# Substitutions in a nanobody modelled against a DUF1491 domain-containing protein

The target was a DUF1491 domain-containing protein from Rhodospirillales, possibly a single domain of it. The site centred on its N-terminal loop and the helix that follows, and the binder was a 126-residue nanobody. All structures and outcomes here came from a structure prediction model, and none was measured in an assay.

Target sequence: MKTIRIKTEIWIKAHLRVCDRNLLPAVIRRRGDPDAGSILIKLDRLDGTCVILTRCQTVDGEQAWVKAFGELTSLDIDGEAYIAKQIALDPDIWLLEIEDPNAKYEIDGVLI

Starting nanobody: DVQLVESGGGLVQAGGSLRVSCAASGRTFGLLAMGWFRQAPGKEREFVAAIIVIDGETYYADSVKGRFTISRDSAKNTVYLQMNSLKPEDTAVYYCAAIDVSGVGSVNSPSAYAYWGQGTQVTVSS

Structure prediction before any mutation:
């Protein structure tokens, strides 16, 4: 089966509108490659902790999300260090930050 | 939740034209990826066309390129499929499908879509 994927920039644009509809302040901290860039999402708990989501691709070609620190939140300083490392490894990556103090954010798609 | 209602199907002679419509109920029309799929008797459901509502980007199966046009009317929360130069092999039930665009993987895969209409029959006589 020949798959057709939407551009990363379009996904980001749509997701920001979903966040706005759900009253979650969201901002693009870093723009990446508009066609095929990977995505990091930082969920800021506004209490010195955060959750980092990274995007991956299953063997079926579907998009999926992984919590970079597993089921645990991380200290903000550790989350920012992880982000800096990922950007150094992949300069085409996008960074989206969402204020989610009440842990209400639900990612669109599969979370592994 | 999104509810989809197709309309506009019918009987048409080969070489003719027909427009089918899909009305979406809900507050999320501008955030949808919407597609048309078709299924002939004894065959698998196949991709026809898709549109990303937020920017209007369109996709077509090779078998319909140049003959079919997908479009949107955001004021009516409706997607259209204009089918020109119809052939007997276009005979099928045409299904409208939708998903929030941020959750779509492959726009041409039926499994990528969360919401489906009941279908509308298009019959092209020779």

Residues are numbered sequentially along each chain, not by an antibody scheme. Initially, the nanobody's CDR3 ran along target residues Lys2 to Ile6 and reached Trp11, Ala14, His15 and Asp108. CDR2 covered target Ile4, Ile6 and the helix from Ile10 to Arg17, where CDR1 also touched. Each round altered the baseline, meaning the best design up to that point.

## 1. Y59F + N108M

Binder Tyr59 in CDR2 and Asn108 in CDR3 both rested on target Ile4, and Asn108 hydrogen-bonded to the backbone of Lys2 and Ile4. The variant ranked lower and was discarded. The model could not place it reliably. Methionine lacks the amide that presumably anchored the target's N-terminus, but the two substitutions could not be separated here.

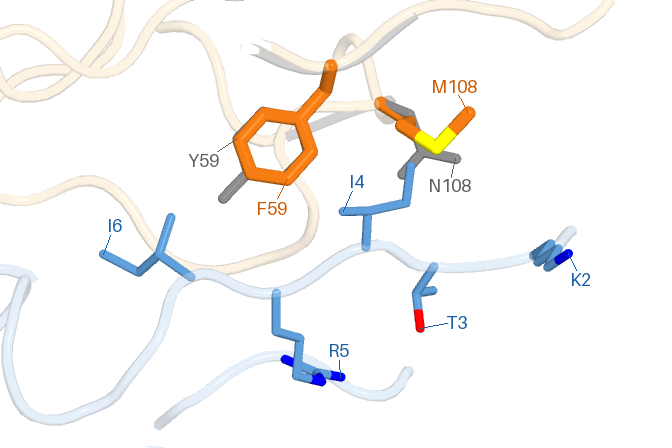
N108M and Y59F laid onto the earlier pose near target Lys2 to Ile6, with old side chains gray, new ones orange and target residues blue. These views use one predicted model apiece and draw its polar contacts as dashes; some don't hold up in repeat predictions, and the text doesn't count them.

## 2. F29W

Phe29 in the binder's CDR1 had no stable contact with the target. Tryptophan was superior by the score and entered the baseline. It lay against target Val18 and Arg21, and the pose shifted: binder Leu32 gained Ile6, Ile10 and Trp11, while the contacts of Leu31 with Arg17, Ile52 with Ile6 and Ser102 with Trp11 by a backbone hydrogen bond were lost. The larger ring probably extended the interface along the helix.

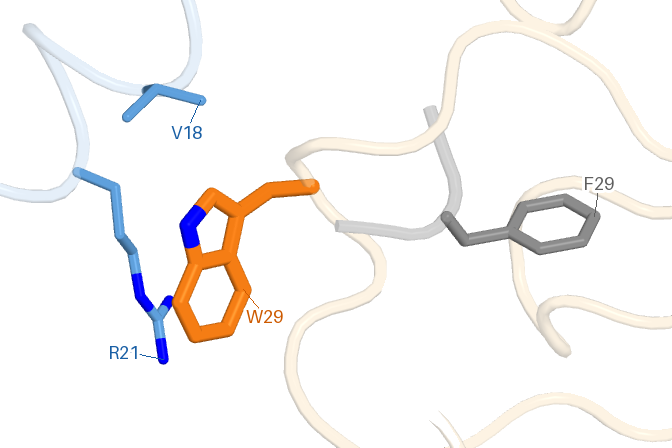
F29W beside target Val18 and Arg21, with the old binder laid onto the new pose.

## 3. S106I

In CDR3, binder Ser106 touched target Thr3 and Ile4. The substitution was expected to enhance affinity and was retained. Ile106 contacted Thr3 and Arg5, binder Gly105 gained a backbone hydrogen bond with target Ile6, and binder Glu57 formed a salt bridge with Lys7. Beta-branched residues favor an extended backbone, which may have helped CDR3 pair with the target loop.

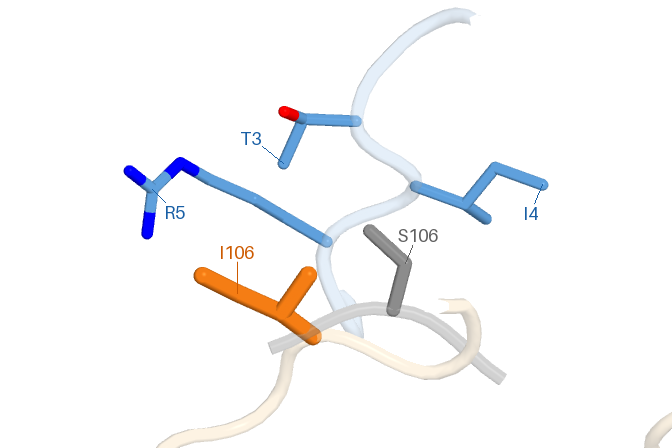
S106I alongside target Thr3, Ile4 and Arg5.

## 4. I52Q + Y59N

These binder CDR2 residues covered target isoleucines: Ile52 met Ile6 and Ile10, and Tyr59 met Ile4. The pair ranked far lower and was dropped. Gln52 only grazed target Arg5, Ile6, Lys7 and Ile10, although Asn59 still reached Ile4. Polar amides were probably poor partners for this hydrophobic patch.

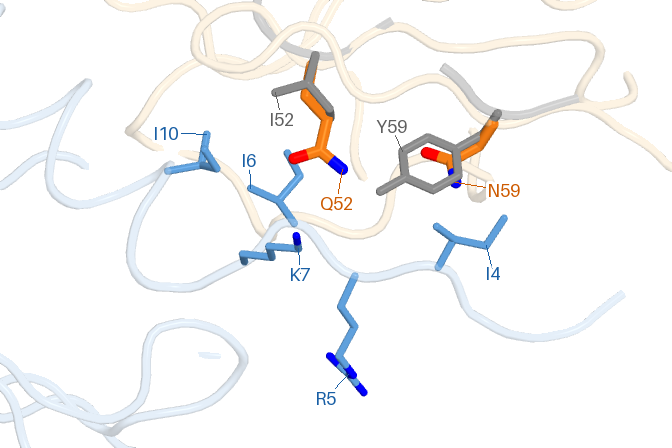
I52Q and Y59N facing target Ile4 to Lys7 and Ile10.

## 5. I54L + N108T

Binder Ile54 in CDR2 sat on target Lys13, Ala14 and Arg17, while Asn108 touched Thr3 and Ile4 and bonded to the backbone of Lys2 and Ile4. The result was inferior by the score, so the baseline stood. Leu54 lost Arg17, and Thr108 contacted Met1 and Ile4 without those hydrogen bonds. Either loss could have been responsible, though both variants lacking Asn108 had now ranked lower.

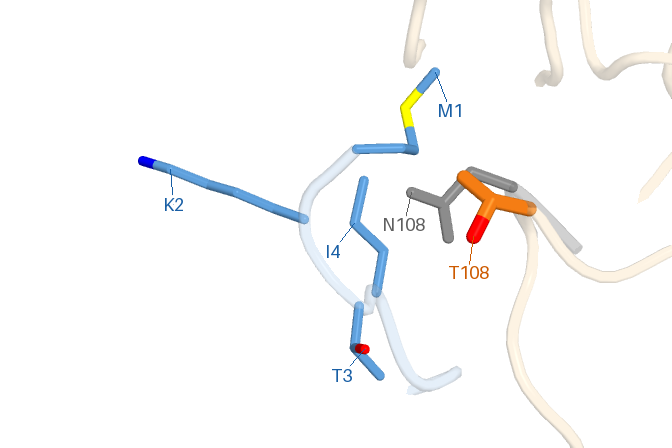
N108T near target Met1 to Ile4.

## 6. G103S + V107I

Within CDR3, binder Gly103 skimmed target Gln63, and Val107 paired backbone to backbone with Ile4 while touching Ile4 and Ile6. The rank was essentially unchanged, and neither substitution was kept. Ile107 reproduced the valine's contacts, Ser103 merely brushed Trp11, and binder Asp55 lost Ile10. The extra methyl group at 107 appeared to find nothing new.

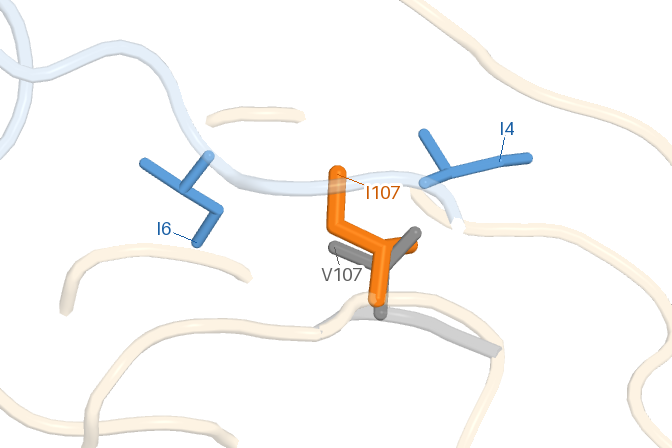
V107I against target Ile4 and Ile6.

## 7. A114Q

Binder Ala114, late in CDR3, made no persistent target contact. Glutamine ranked higher and joined the baseline. It too stayed clear of the target, while binder Trp29 lost Val18 and binder Ile99 lost Ile6. The contacts did not explain the gain.

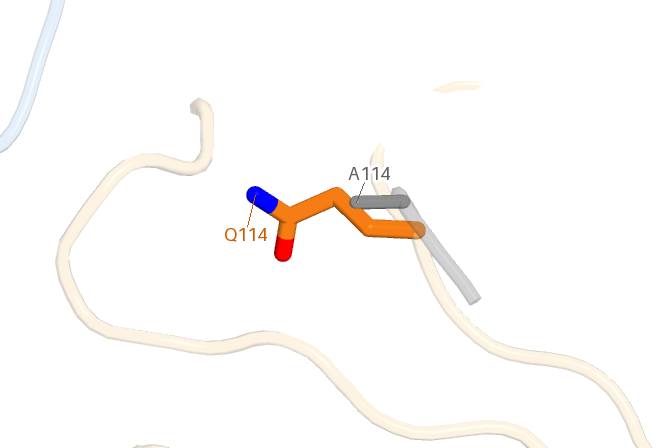
A114Q, with no target residue close enough to be drawn.

## 8. W29Y + V107I

Binder Trp29 now lay on target Arg17 and Arg21, and Val107 still held Ile4 and Ile6. By the score the variant was level with the baseline, which remained in place. Tyr29 contacted Val18 and Arg21, and Ile107 kept Ile4 and its backbone bond but not Ile6. Binder Phe47 lost Met1 and Ile52 lost Ile6. Tyrosine seemed an adequate aromatic partner for Arg21, at least in this combination.

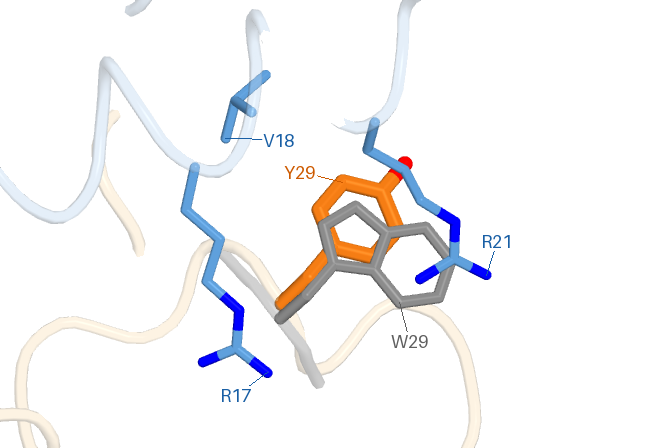
W29Y near target Arg17, Val18 and Arg21.

## 9. G30S + V104R

Binder Gly30 in CDR1 lightly touched target Val18, and Val104 in CDR3 had no regular partner. Together the substitutions were expected to enhance affinity, and both were carried forward. Ser30 remained marginal, whereas Arg104 formed a salt bridge with Glu62 on a target strand. That charge pairing was a plausible cause, but arginine was not tested alone.

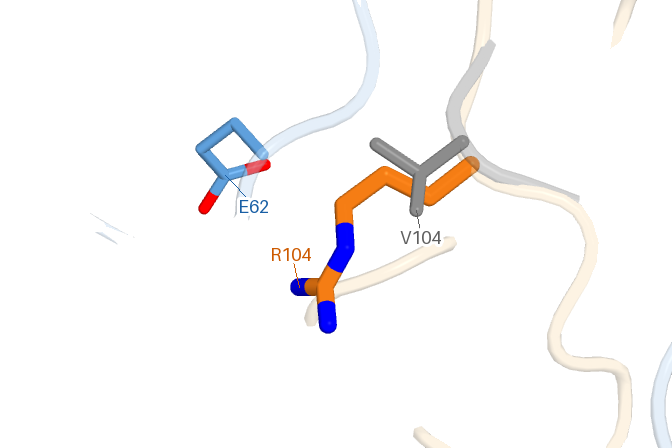
V104R beside target Glu62.

## 10. W29L

In this baseline, binder Trp29 rested on target Arg21. Leucine proved far inferior by the score and was rejected. It still touched Arg21 and added a backbone hydrogen bond to Arg17. Since tyrosine had been tolerated and phenylalanine had not engaged, the position may need a long aromatic side chain with some polarity to lie against the arginine.

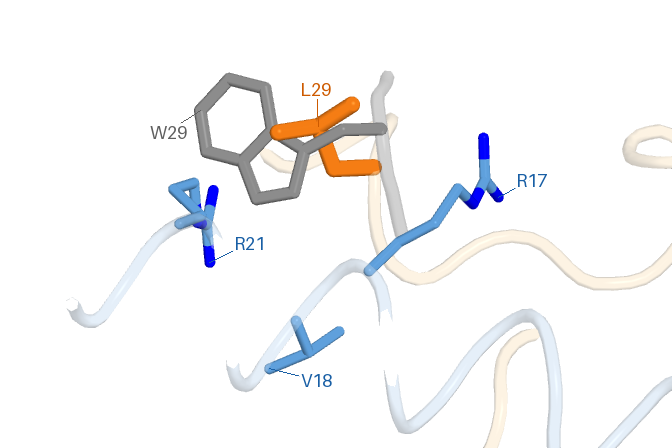
W29L near target Arg17, Val18 and Arg21.

## 11. G105Y

Binder Gly105 in CDR3 made a backbone hydrogen bond with target Ile6. The substitution was expected to reduce affinity greatly and was not adopted. Tyr105 kept that bond, hydrogen-bonded to Trp11 and lay against Trp11 and Gln63. Binder Leu32 gained Ala14 and Val101 gained Val18, while Ile52 lost Ile6. These mostly added contacts did not account for the drop, though the rigid ring may have strained the loop.

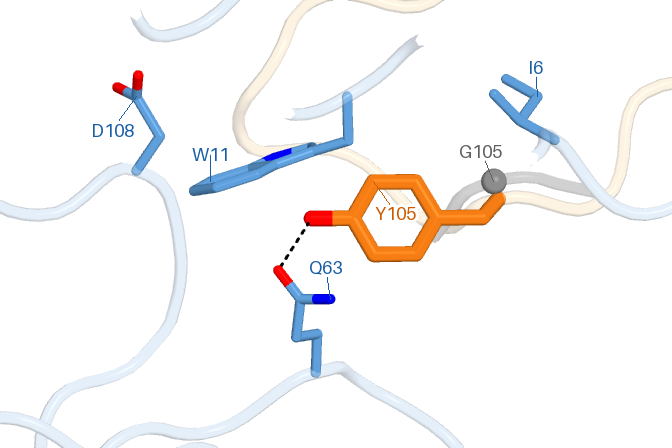
G105Y among target Ile6, Trp11, Gln63 and Asp108.

## 12. I106Y

Binder Ile106 was in contact with target Thr3. With tyrosine the design ranked far lower, and isoleucine stayed. Tyr106 spread over Thr3, Ile4 and Arg5, and binder Ile99 and Val101 gained Ile6 and Val18, respectively. However, Gly105 lost its backbone bond to Ile6, Arg104 its salt bridge, and Ile52 its contact with Ile6. The ring probably disturbed the pairing that isoleucine had supported.

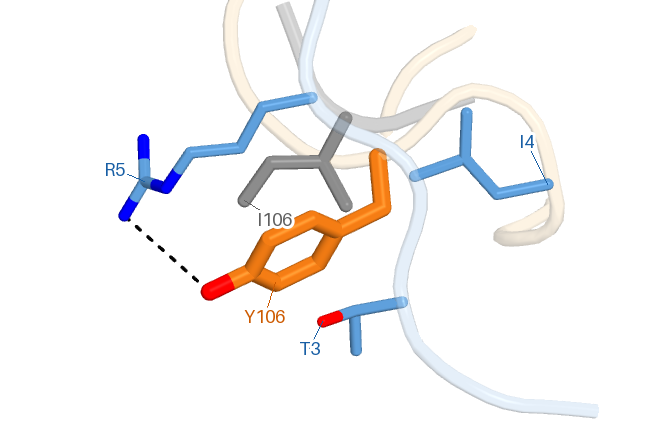
I106Y alongside target Thr3, Ile4 and Arg5.

## 13. Y59F

Binder Tyr59 leaned on target Ile4. Removing its hydroxyl left the rank about the same, and the baseline kept tyrosine. Phe59 made the same contact, so the hydroxyl seemed dispensable. This pointed to N108M as the likelier liability in round 1, although the baseline had since changed.

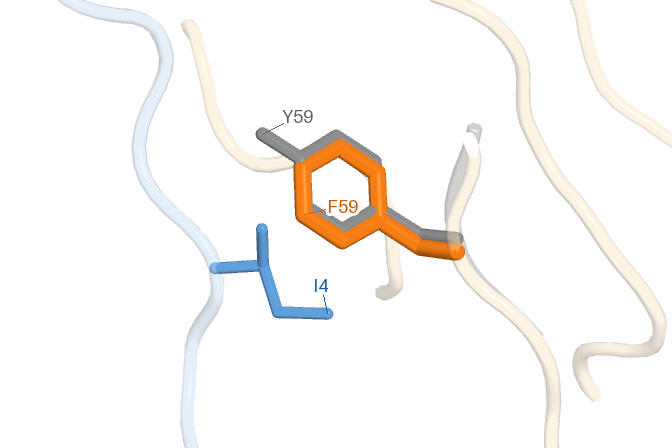
Y59F against target Ile4.

## 14. V107W

Binder Val107 bonded to the backbone of target Ile4 and nestled against Ile4 and Ile6. A large reduction in affinity was expected with tryptophan, which was set aside. No dependable binding arrangement emerged. A position that accepted valine and isoleucine probably had too little room for an indole.

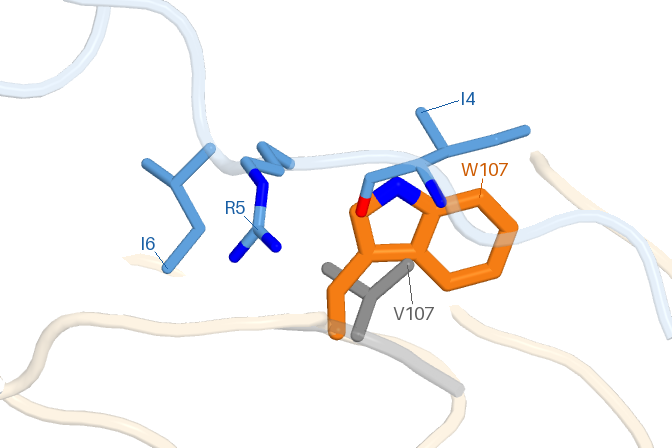
V107W near target Ile4, Arg5 and Ile6.

## 15. G105L

Binder Gly105 offered only its backbone bond to target Ile6. Leucine was neither clearly superior nor inferior by the score, so glycine remained. Leu105 kept the bond, added another to Gly61 and touched Ile6 and Gln63. Binder Val101 and Gly103 gained backbone hydrogen bonds to Gln63, but Arg104 traded its salt bridge for contact with Gly61, and Ile52 lost Ile6. Gains and losses may have cancelled, with flexible leucine accommodated more easily than tyrosine.

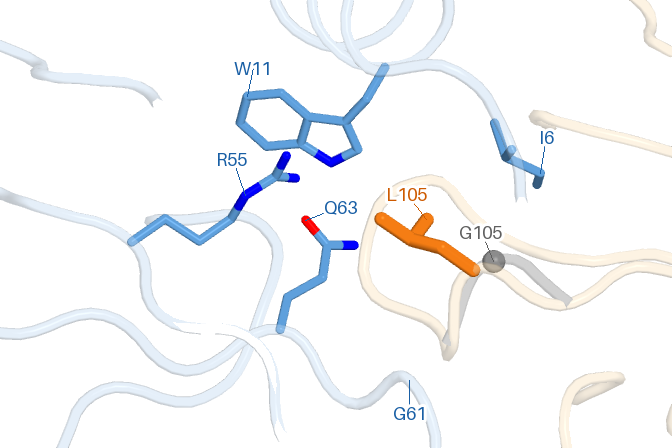
G105L among target Ile6, Trp11, Arg55, Gly61 and Gln63.

## 16. I99L + S102A

In CDR3, binder Ile99 lacked a consistent target contact, and Ser102 touched target Asp108. The pair ranked higher and became the baseline. Leu99 reached Ile6, Ala102 stayed on Asp108, and binder Val101 gained Trp11. Ile52 lost Ile6 and Arg104 lost its salt bridge. Closer hydrophobic packing may have outweighed these losses, though neither substitution could be credited alone.

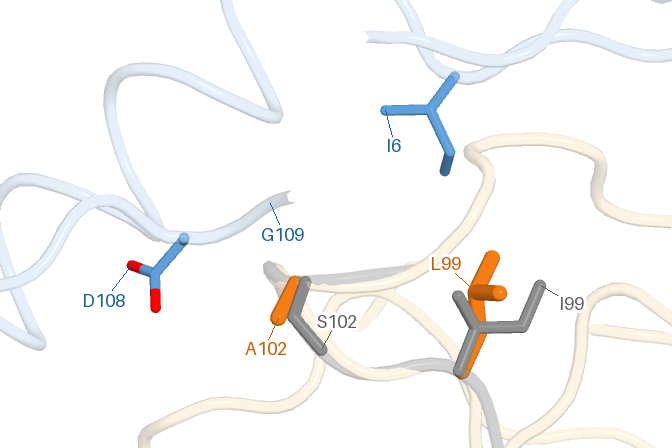
S102A and I99L near target Ile6, Asp108 and Gly109.

## The resulting design and the target's preferences

The best design, from round 16, carried F29W + G30S + I99L + S102A + V104R + S106I + A114Q. It ranked far higher than the starting nanobody, and its interface was predicted with confidence.

Final nanobody: DVQLVESGGGLVQAGGSLRVSCAASGRTWSLLAMGWFRQAPGKEREFVAAIIVIDGETYYADSVKGRFTISRDSAKNTVYLQMNSLKPEDTAVYYCAALDVAGRGIVNSPSAYQYWGQGTQVTVSS

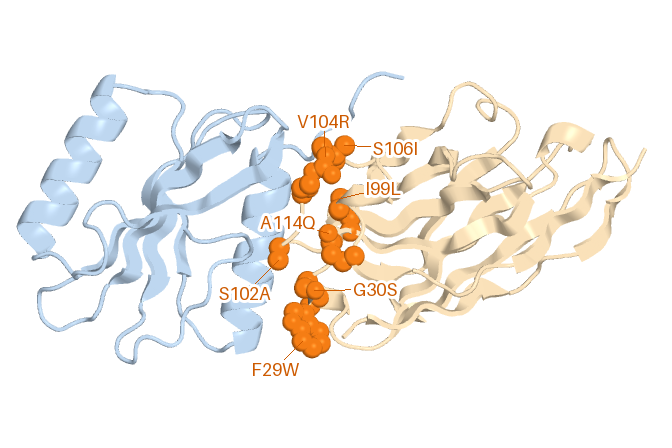
The final complex, with the target pale blue, the binder pale orange and side chains that differ from the start as orange spheres.

The predictions favored a CDR3 paired with the target's N-terminal loop. Binder Gly105 and Val107 supplied backbone bonds to target Ile6 and Ile4, isoleucine suited position 106, and the amide of Asn108 held the backbone of Lys2 and Ile4. Around this pairing they favored nonpolar cover for target Ile4, Ile6, Ile10, Trp11 and Ala14, provided by binder Leu32, Ile52, Ile54, Leu99, Val101 and an aromatic ring at 59.

At the edges, the preferred features were tryptophan, or possibly tyrosine, at binder position 29 against target Arg21, and Glu57 opposite Lys7. Binder Arg104 stayed against target Glu62, but its salt bridge appeared dispensable. The predictions disfavored large aromatics at binder positions 105 to 107, leucine at 29, polar amides at 52 and 59 together, and both paired substitutions that removed Asn108.